The target is a phosphopantetheine-binding protein from Kitasatospora purpeofusca, and the binder is an 85-residue minibinder.

Target sequence: MTETAATDTATATTAPVAPPWDATFEQLVREAVGQFPDGNELTMDLDFRSAGLDSLAVIELLTLVEETYGVVLPDELLTFETFATPGTLWATISGLTPEGH
Starting binder sequence: RNRRRRRRLRKFFDRLRRRGKSLRELERLYRRVRKLFKRWFEEIEKLLKKGKISKEEAEELFDEMEEIEEEFKEFVEEERRKSSQ

Structure prediction before any mutation:
Amino acid sequence: MTETAATDTATATTAPVAPPWDATFEQLVREAVGQFPDGNELTMDLDFRSAGLDSLAVIELLTLVEETYGVVLPDELLTFETFATPGTLWATISGLTPEGH
Amino acid sequence: RNRRRRRRLRKFFDRLRRRGKSLRELERLYRRVRKLFKRWFEEIEKLLKKGKISKEEAEELFDEMEEIEEEFKEFVEEERRKSSQ
């Protein structure tokens, strides 16, 4: 008799997804948010405001990002959207660096 | 309350001093902060009208931004006095 092939039960395995940014960016953001322990993943769509990024932290991030990556955010990118999530911030930085497309 | 924010502001200003930012760089940064906060103020008001943010949360953010702008202005003016002797 044929045996059933249902022995692979649905133990859900979640593989960690590598972020598009480097460890330096991750450290800058974690310090600015301040409430983000190492056990929690910094995801691309994390809502910075809900995670505790306040107005001073935004200014801190701006200065640190510009110093760290050697960029100057143009005035049109100083927006609520740029500082909404790690994904939007990293996309902004990547678009300004020499290694951008 | 405000004690944590003031402590963080002092650390931030000390960092700017340690980095050797020129008066011109500090004045430019202050102007960029004002522009950013003006845009944030407008966006927060839109969210409040749409009911996407509470009145209490909006007022906290407004108070925060006003305090930071005032402290930053004072910081830049103090650095300016040092520069001009």
């Amino acid at each position: 008799m044929t045996e059933t092939a249902a022995t692979d039960t649905a133990t859900a395995t979640t593989a960690p997804v590598a972020p598009p940014w480097d460890a330096t960016f991750e450290q800058l953001v974690r310090e600015a948010v301040g409430q983000f322990p190492d056990g929690n993943e910094l995801t691309m769509d994390l809502d910075f405001r809900s995670a505790g990024l306040d107005s001073l932290a935004v200014i801190e991030l701006l200065t640190l990002v510009e110093e760290t990556y050697g960029v100057v955010l143009p005035d049109e990118l100083l927006t609520f959207e740029t500082f909404a999530t790690p994904g939007t911030l990293w996309a902004t930085i990547s678009g300004l660096t020499p290694e951008g497309h | 309350r405000n004690r944590r924010r003031r402590r963080r502001l002092r650390k931030f200003f000390d960092r700017l001093r340690r980095r050797g930012k020129s008066l011109r760089e500090l004045e430019r940064l202050y102007r960029r902060v004002r522009k950013l906060f003006k845009r944030w103020f407008e966006e927060i008001e839109k969210l409040l009208k749409k009911g996407k943010i509470s009145k209490e949360e909006a007022e906290e953010l407004f108070d925060e931004m006003e305090e930071i702008e005032e402290e930053f202005k004072e910081f830049v003016e103090e650095e300016r006095r040092k520069s001009s002797q």

Every structure and every binding outcome described here is a computed prediction; nothing has been measured in a laboratory.

What is the binding consequence of the Lys35Tyr mutant for the target?

Result: Predicted binding is unaltered, so the parent (the best design so far) stays as it was. Position 35 is on the binder's helix 2. The parent's lysine lies against target Asp75 and forms a salt bridge with it. The tyrosine still rests on Asp75 but has no charge to pair with it. Further off, binder Arg15 loses its contact with target Leu64, and binder Leu47 loses target Phe80. Perhaps the aromatic surface makes up for the missing charge pair.

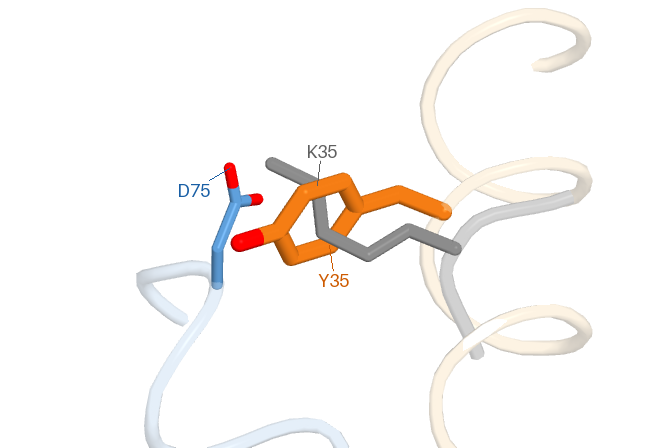
Close-up of Lys35Tyr near target Asp75, with the old side chain in gray, the new one in orange and the target residue in blue. Here and below, any dashes link polar atoms that lie close in one sampled model; the description keeps to bonds found in a majority of the models.

Is the Leu9Asn + Ile44Val mutant better, worse or the same as the parent for binding the target?

Result: The same, according to the prediction, and neither mutation is kept. Leu9, on helix 1, sits against target Leu56, and the polar asparagine still touches it. Ile44, on helix 2, only grazes target Phe80, while the smaller valine makes a steadier contact. Nearby binder arginines trade partners: Arg8 gives up its salt bridge with target Glu60 as Arg15 gains one. One plausible reading is that these small gains and losses cancel out.

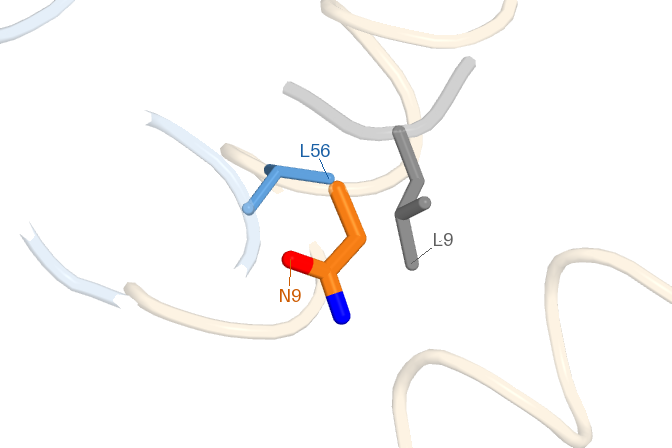
Close-up of Leu9Asn beside target Leu56.

Is the interaction with the target likely to be reinforced by Leu47Lys + Glu64Asp?

Result: No, it is likely left as is, and the parent stands. On helix 2, Leu47 packs against target Phe80. Lysine keeps that contact but brings its positive charge close to target Arg49. On helix 3, Glu64 hydrogen-bonds to target Ser55, both its side chain and its backbone, while sitting near the like-charged Asp54. The shorter aspartate hardly reaches Ser55 and is no longer close to Asp54. Losing the hydrogen bonds may be balanced by escaping that repulsion, though the pairing of mutations leaves this unsettled.

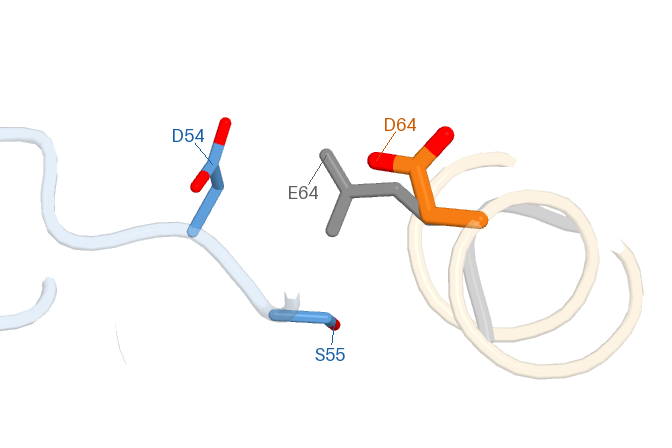
Close-up of Glu64Asp near target Asp54 and Ser55.

In the computational model, does Trp40Phe tighten or loosen the complex with the target?

Result: It tightens the modelled complex, and Phe40 is carried forward into the new parent. Position 40 is on helix 2, facing target Val58 and Phe80. Tryptophan packs on both, and so does phenylalanine. The only other change is that binder Leu47 loses its contact with Phe80. Since the direct contacts match, the likeliest reason is size: phenylalanine offers an aromatic face with less bulk to accommodate.

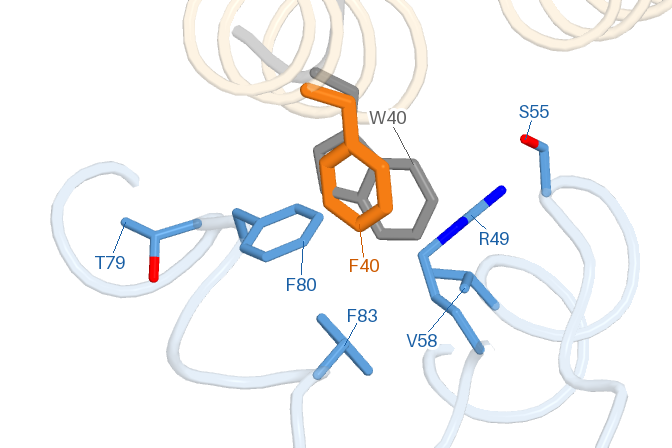
Close-up of Trp40Phe with target Arg49, Ser55, Val58, Thr79, Phe80 and Phe83.

With the Glu43Gln mutant, does the binder become less sticky toward the target?

Result: Yes, it is predicted to be less sticky, and Glu43 stays. This helix 2 residue lies against target Phe80. Glutamine is nearly the same size and keeps that contact, and binder Phe40 even gains one with target Thr79. What disappears is a negative charge. The listed contacts don't show why that should matter, so the cause remains open.

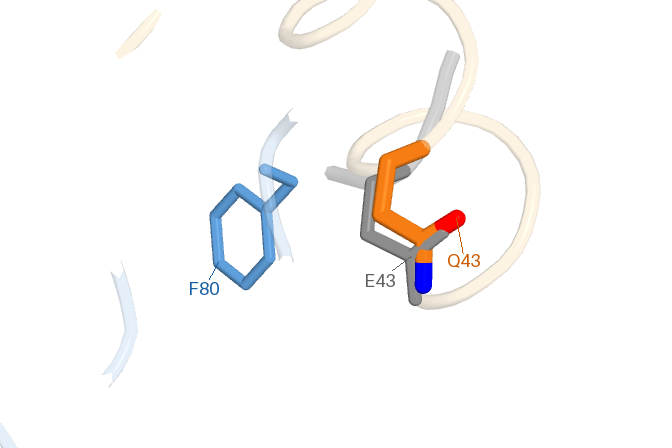
Close-up of Glu43Gln beside target Phe80.

Does Arg15Tyr + Lys21Tyr sacrifice binding strength?

Result: No, predicted strength improves, and both tyrosines join the parent. Arg15, on helix 1, forms a salt bridge with target Glu60; Tyr15 instead hydrogen-bonds to target Glu67. Lys21, in the loop after helix 1, has no lasting contact with the target, whereas Tyr21 both packs on Glu67 and hydrogen-bonds to it. Tyrosine combines an aromatic ring with a polar hydroxyl, which may suit this spot. Because the mutations arrived together, the gain can't be assigned to either one.

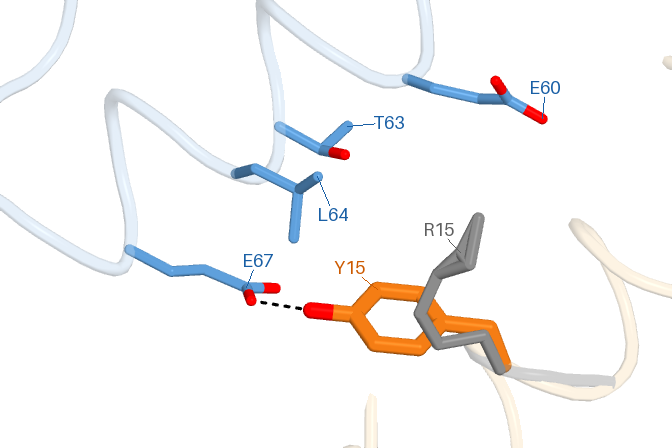
Close-up of Arg15Tyr with target Glu60, Thr63, Leu64 and Glu67.

What does the Tyr15Phe mutant do to binding of the target?

Result: Predicted binding is unaltered, and Tyr15 remains in the parent. This mutation removes only the hydroxyl from the helix 1 side chain. The hydrogen bond to target Glu67 goes with it, and the phenylalanine packs on target Leu64 instead. A greasy contact has probably replaced a polar one at little cost, which suggests that the hydrogen bond from position 15 isn't essential.

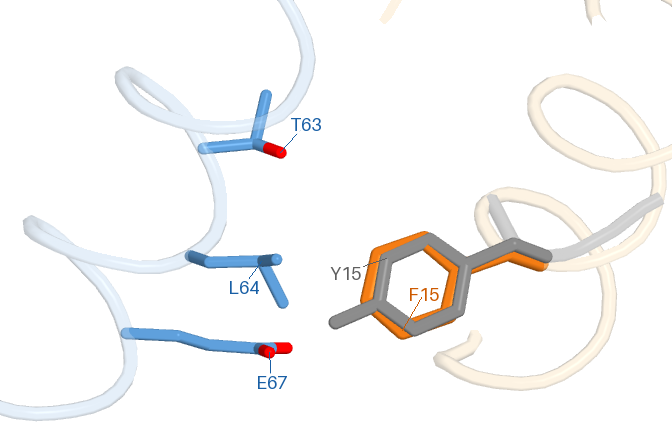
Close-up of Tyr15Phe with target Thr63, Leu64 and Glu67.

Is the Phe37Trp + Ile68Tyr mutant better, worse or the same as the parent?

Result: Worse, by the model's estimate, so Phe37 and Ile68 are retained. On helix 2, Phe37 packs on target Ser55 and Ile59. Tryptophan keeps both and adds a hydrogen bond to the backbone of Ser55. On helix 3, Ile68 packs on target Ser55 and Leu56, but tyrosine holds only Leu56. Binder Glu64 also loses its packing on Ser55 and its hydrogen bond to that residue's backbone. Both new side chains are larger, so crowding around Ser55 is a reasonable suspicion, but the mutant doesn't reveal which mutation does the harm.

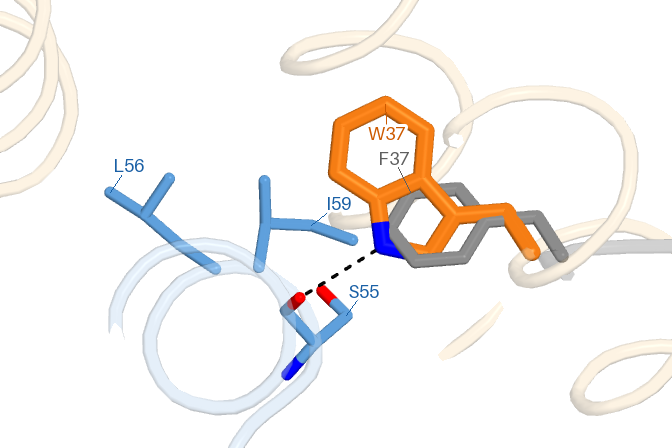
Close-up of Phe37Trp with target Ser55, Leu56 and Ile59.

Is Leu29Ile likely to reinforce the interaction with the target?

Result: No, the interaction is likely to be badly undermined; the predicted loss is large, and Leu29 stays. Leu29 is on helix 2, where it packs on target Thr63. Isoleucine has the same number of atoms in a different shape, and it makes no steady contact with the target. Other contacts fall away too: binder Tyr21 with Glu67, binder Leu36 with Thr79, and binder Glu64's hydrogen bond to the backbone of Ser55. Even so, these changes don't fully explain so steep a drop.

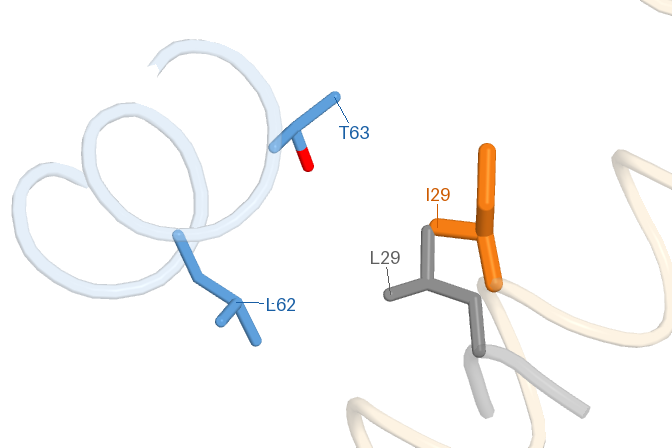
Close-up of Leu29Ile near target Leu62 and Thr63.

Does Leu36Val tighten or loosen the modelled complex?

Result: It loosens the modelled complex severely, and Leu36 is kept. In the parent, this helix 2 leucine packs on target Leu78, Thr79 and Phe83. Valine holds on to Leu78 and picks up Ile59, but loses Thr79 and Phe83. Binder Leu29 also lets go of target Thr63, while binder Tyr15 gains Leu64 and Phe72 gains Ile59. The probable reason is size: valine is a shorter side chain and seems unable to cover the same greasy surface.

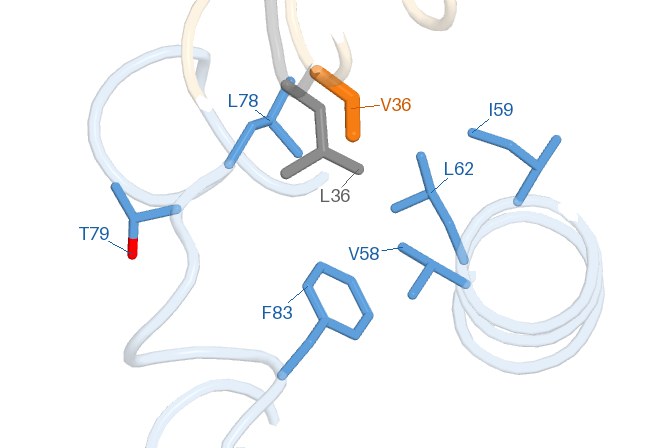
Close-up of Leu36Val with target Val58, Ile59, Leu62, Leu78, Thr79 and Phe83.

Does the binder become less sticky toward the target with Leu29Lys?

Result: No, it is predicted to be equally sticky, and the parent is unchanged. Lysine at this helix 2 position only grazes target Thr63, where leucine packs on it. Elsewhere, binder Tyr15 gains a contact with target Leu64. The comparison with Leu29Ile is instructive. Both mutations weaken the Thr63 contact, yet only isoleucine is predicted to be costly, so losing that contact can't by itself account for the isoleucine result.

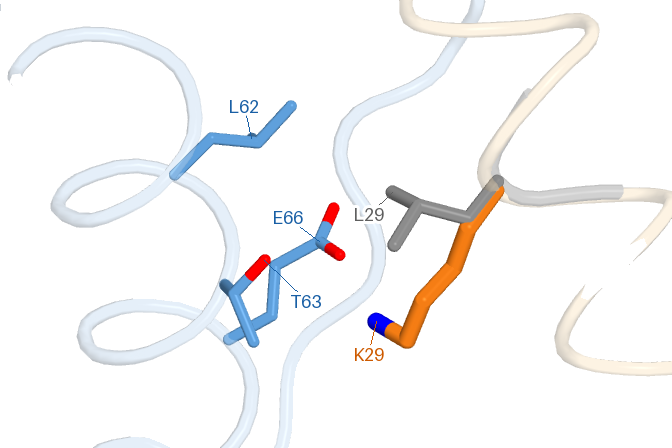
Close-up of Leu29Lys with target Leu62, Thr63 and Glu66.

Is binding strength sacrificed by Arg39Ser + Leu47Glu?

Result: No, strength is predicted to improve, and both mutations enter the new parent. Both positions are on helix 2. Arg39 hydrogen-bonds to the backbone of target Asp75 and Leu78 and packs on Thr79. Ser39 keeps Thr79 and hydrogen-bonds to the backbone of Phe80 instead. Leu47 has no steady contact in this parent, whereas Glu47 forms a salt bridge with target Arg49. Binder Leu61 now packs on Arg49 too, Phe40 reaches Phe83 and Leu36 reaches Val58, while Lys35 loses its salt bridge with Asp75. The new pairing of opposite charges is a likely contributor, but the share due to each mutation is unknown.

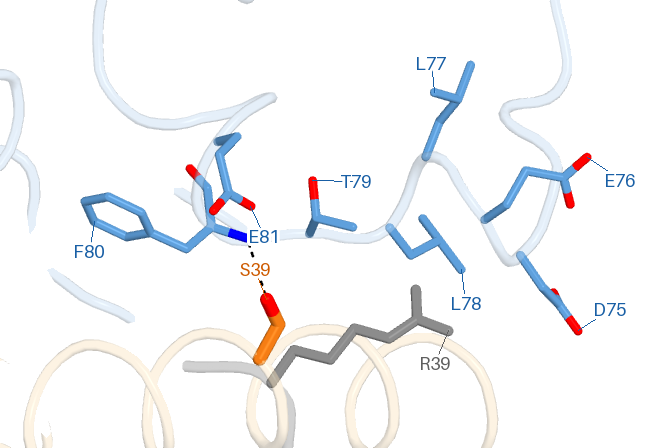
Close-up of Arg39Ser with target Asp75, Glu76, Leu77, Leu78, Thr79, Phe80 and Glu81.

How does the Glu43Gln + Glu47Val mutant affect binding?

Result: Predicted binding is reduced, and both glutamates stay in the parent. Gln43 still packs on target Phe80 and no longer places a negative charge near target Glu81. Val47 barely meets Arg49, so the salt bridge is gone, and binder Leu61 loses its contact with Arg49 as well. An uncharged valine can't pair with arginine, which probably contributes. Glu43Gln was also predicted to be harmful alone in an earlier parent, so the blame may be shared.

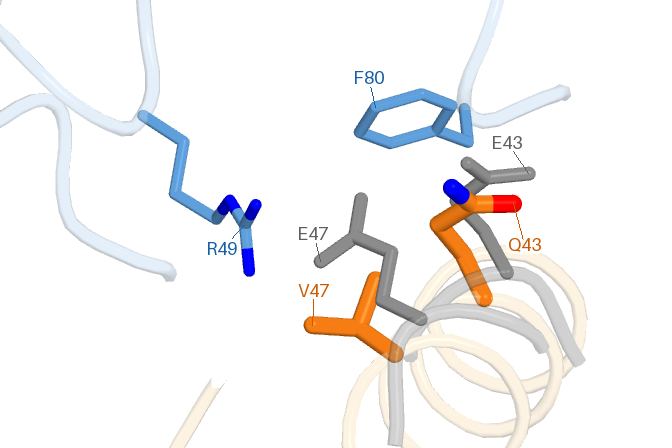
Close-up of Glu43Gln and Glu47Val with target Arg49 and Phe80.

Is the Lys35Gln + Glu43Ala mutant better, worse or no different from the parent?

Result: No different, as far as the prediction can tell, and neither mutation is adopted. On helix 2, Lys35 packs on target Asp75; glutamine moves over to Leu78. Ala43 keeps touching Phe80 despite its small size, and it removes the like charge near Glu81. Relief from that repulsion may offset whatever else is lost, but the contacts can't confirm it.

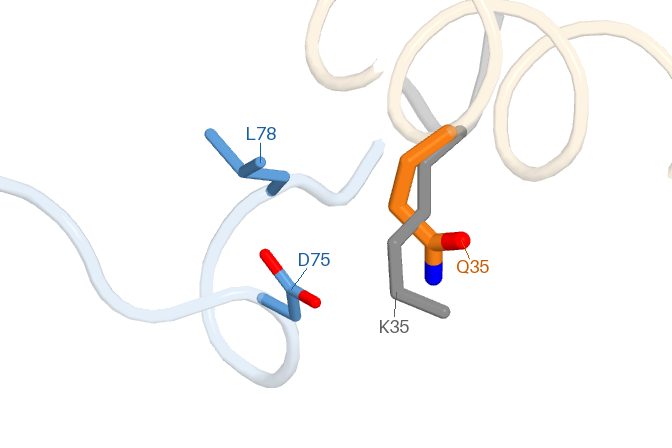
Close-up of Lys35Gln with target Asp75 and Leu78.

Is the interaction likely to be reinforced by Glu43Gln + Met65Leu?

Result: No, it is likely left as is, and the parent carries on. Gln43 packs on target Phe80 as glutamate does, without the like charge near Glu81. On helix 3, Met65 only brushes target Ser55, and leucine does the same. Glu43Gln looked harmful by itself in an earlier parent. Here either the leucine or the changed surroundings could be masking that effect, and the contacts don't say which.

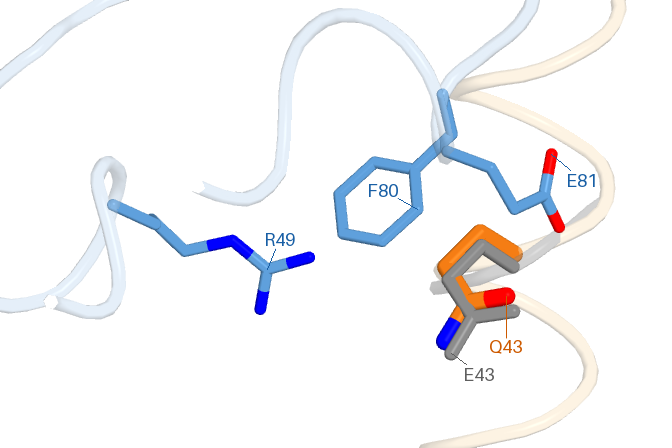
Close-up of Glu43Gln with target Arg49, Phe80 and Glu81.

Does Glu47Asp + Leu61Tyr tighten the complex or loosen it?

Result: Neither; the modelled complex is unchanged in strength, and the parent is kept. Asp47, on helix 2, preserves the salt bridge with target Arg49. Tyr61, on helix 3, still packs on the same arginine, as leucine does. The likely reason is simple: the negative charge survives the first mutation, and a side chain able to cover Arg49 survives the second.

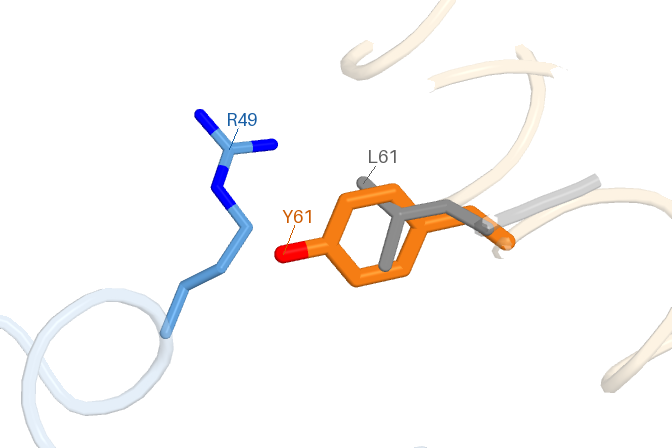
Close-up of Leu61Tyr beside target Arg49.

Does the Lys35Ile + Glu59Gln mutant make the binder less sticky?

Result: No, the prediction is equal stickiness, and the parent remains. On helix 2, Ile35 keeps the packing on target Asp75 and adds Leu78. Glu59, on helix 3, has no steady contact with the target, and neither does its glutamine replacement. Isoleucine's greasy contact with Leu78 may compensate for giving up lysine's positive charge near Asp75.

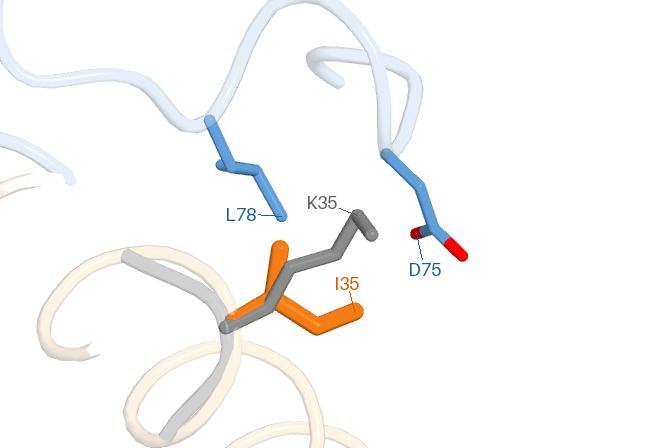
Close-up of Lys35Ile with target Asp75 and Leu78.

Is strength sacrificed by Phe40Trp + Glu43Gly?

Result: Yes, some strength is predicted to be lost, so Phe40 and Glu43 stay. Both positions are on helix 2. Trp40 packs on target Val58, Phe80 and Phe83, just as phenylalanine does. Gly43, with no side chain to offer, barely touches Phe80. Binder Glu47 now packs on target Arg49 but also sits near the like-charged target Asp47, and binder Leu61 loses Arg49. The result agrees with the earlier gain from Trp40Phe, although the glycine could equally be responsible.

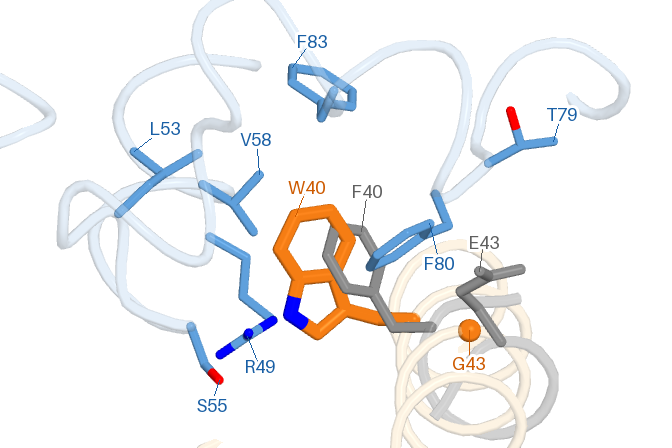
Close-up of Phe40Trp and Glu43Gly with target Arg49, Leu53, Ser55, Val58, Thr79, Phe80 and Phe83.

What follows for binding from the Phe12Tyr + Leu61Phe mutant?

Result: Predicted binding is unaltered, and the parent is retained. On helix 1, Phe12 packs on target Ile59, Glu60 and Thr63. Tyrosine keeps the first two and meets Thr63 through a hydrogen bond. On helix 3, Phe61 barely touches Arg49, where leucine packs on it. Meanwhile binder Phe40 gains Arg49, Phe72 gains Ile59, and Leu29 loses Thr63. Tyrosine keeps the aromatic ring, which is probably why position 12 tolerates it.

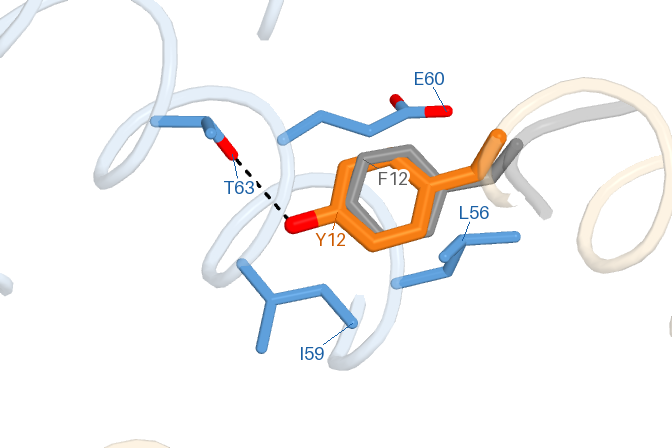
Close-up of Phe12Tyr with target Leu56, Ile59, Glu60 and Thr63.

The best design overall is therefore the parent that came out of Arg39Ser + Leu47Glu. It carries Arg15Tyr, Lys21Tyr, Arg39Ser, Trp40Phe and Leu47Glu, and it is predicted to bind far better than the starting design.

Final binder sequence: RNRRRRRRLRKFFDYLRRRGYSLRELERLYRRVRKLFKSFFEEIEKELKKGKISKEEAEELFDEMEEIEEEFKEFVEEERRKSSQ

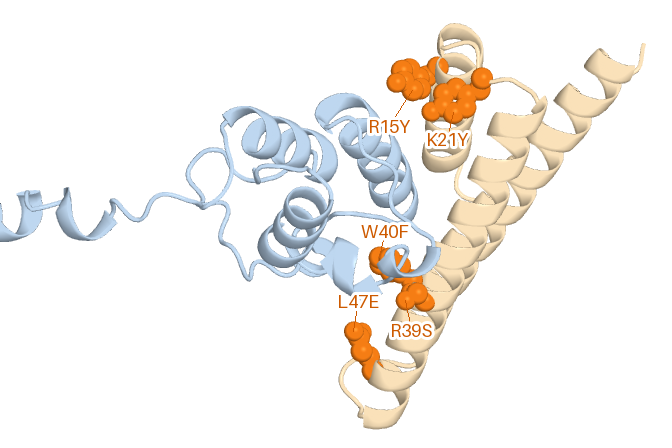
The whole final complex, with the target in pale blue, the binder in pale orange and the side chains that differ from the start as orange spheres.

What does this target want from a binder? The predictions favor a greasy core on helix 2. Leu36 covers target Val58, Leu78, Thr79 and Phe83, and trimming it to valine is heavily penalized. Position 40 wants an aromatic side chain, with phenylalanine favored over tryptophan. Position 29 accepts leucine or lysine but not isoleucine, for reasons the contacts leave unclear. Phe37 and Ile68, which flank target Ser55, are best left alone, since enlarging both together is predicted to hurt.

Around that core, charge should match the target's surface. Position 47 does well with an acid facing target Arg49: glutamate and aspartate both keep the salt bridge, while the mutant with valine there fares worse. Glu43 is the safe choice beside Phe80, even with target Glu81 nearby, because no replacement is predicted to help and some mutants lacking it are weaker. Near target Glu67, tyrosines at positions 15 and 21 are favored as a pair, and phenylalanine also serves at 15. Serine at 39 came in with Glu47, so its own value is unproven.

Other positions are forgiving. Position 35 takes lysine, tyrosine, glutamine or isoleucine with no clear change, so its charge pair with Asp75 seems dispensable. Position 12 accepts phenylalanine or tyrosine. Above all, the predictions advise against shortening Leu36, putting isoleucine at 29, or giving up the acid at 47.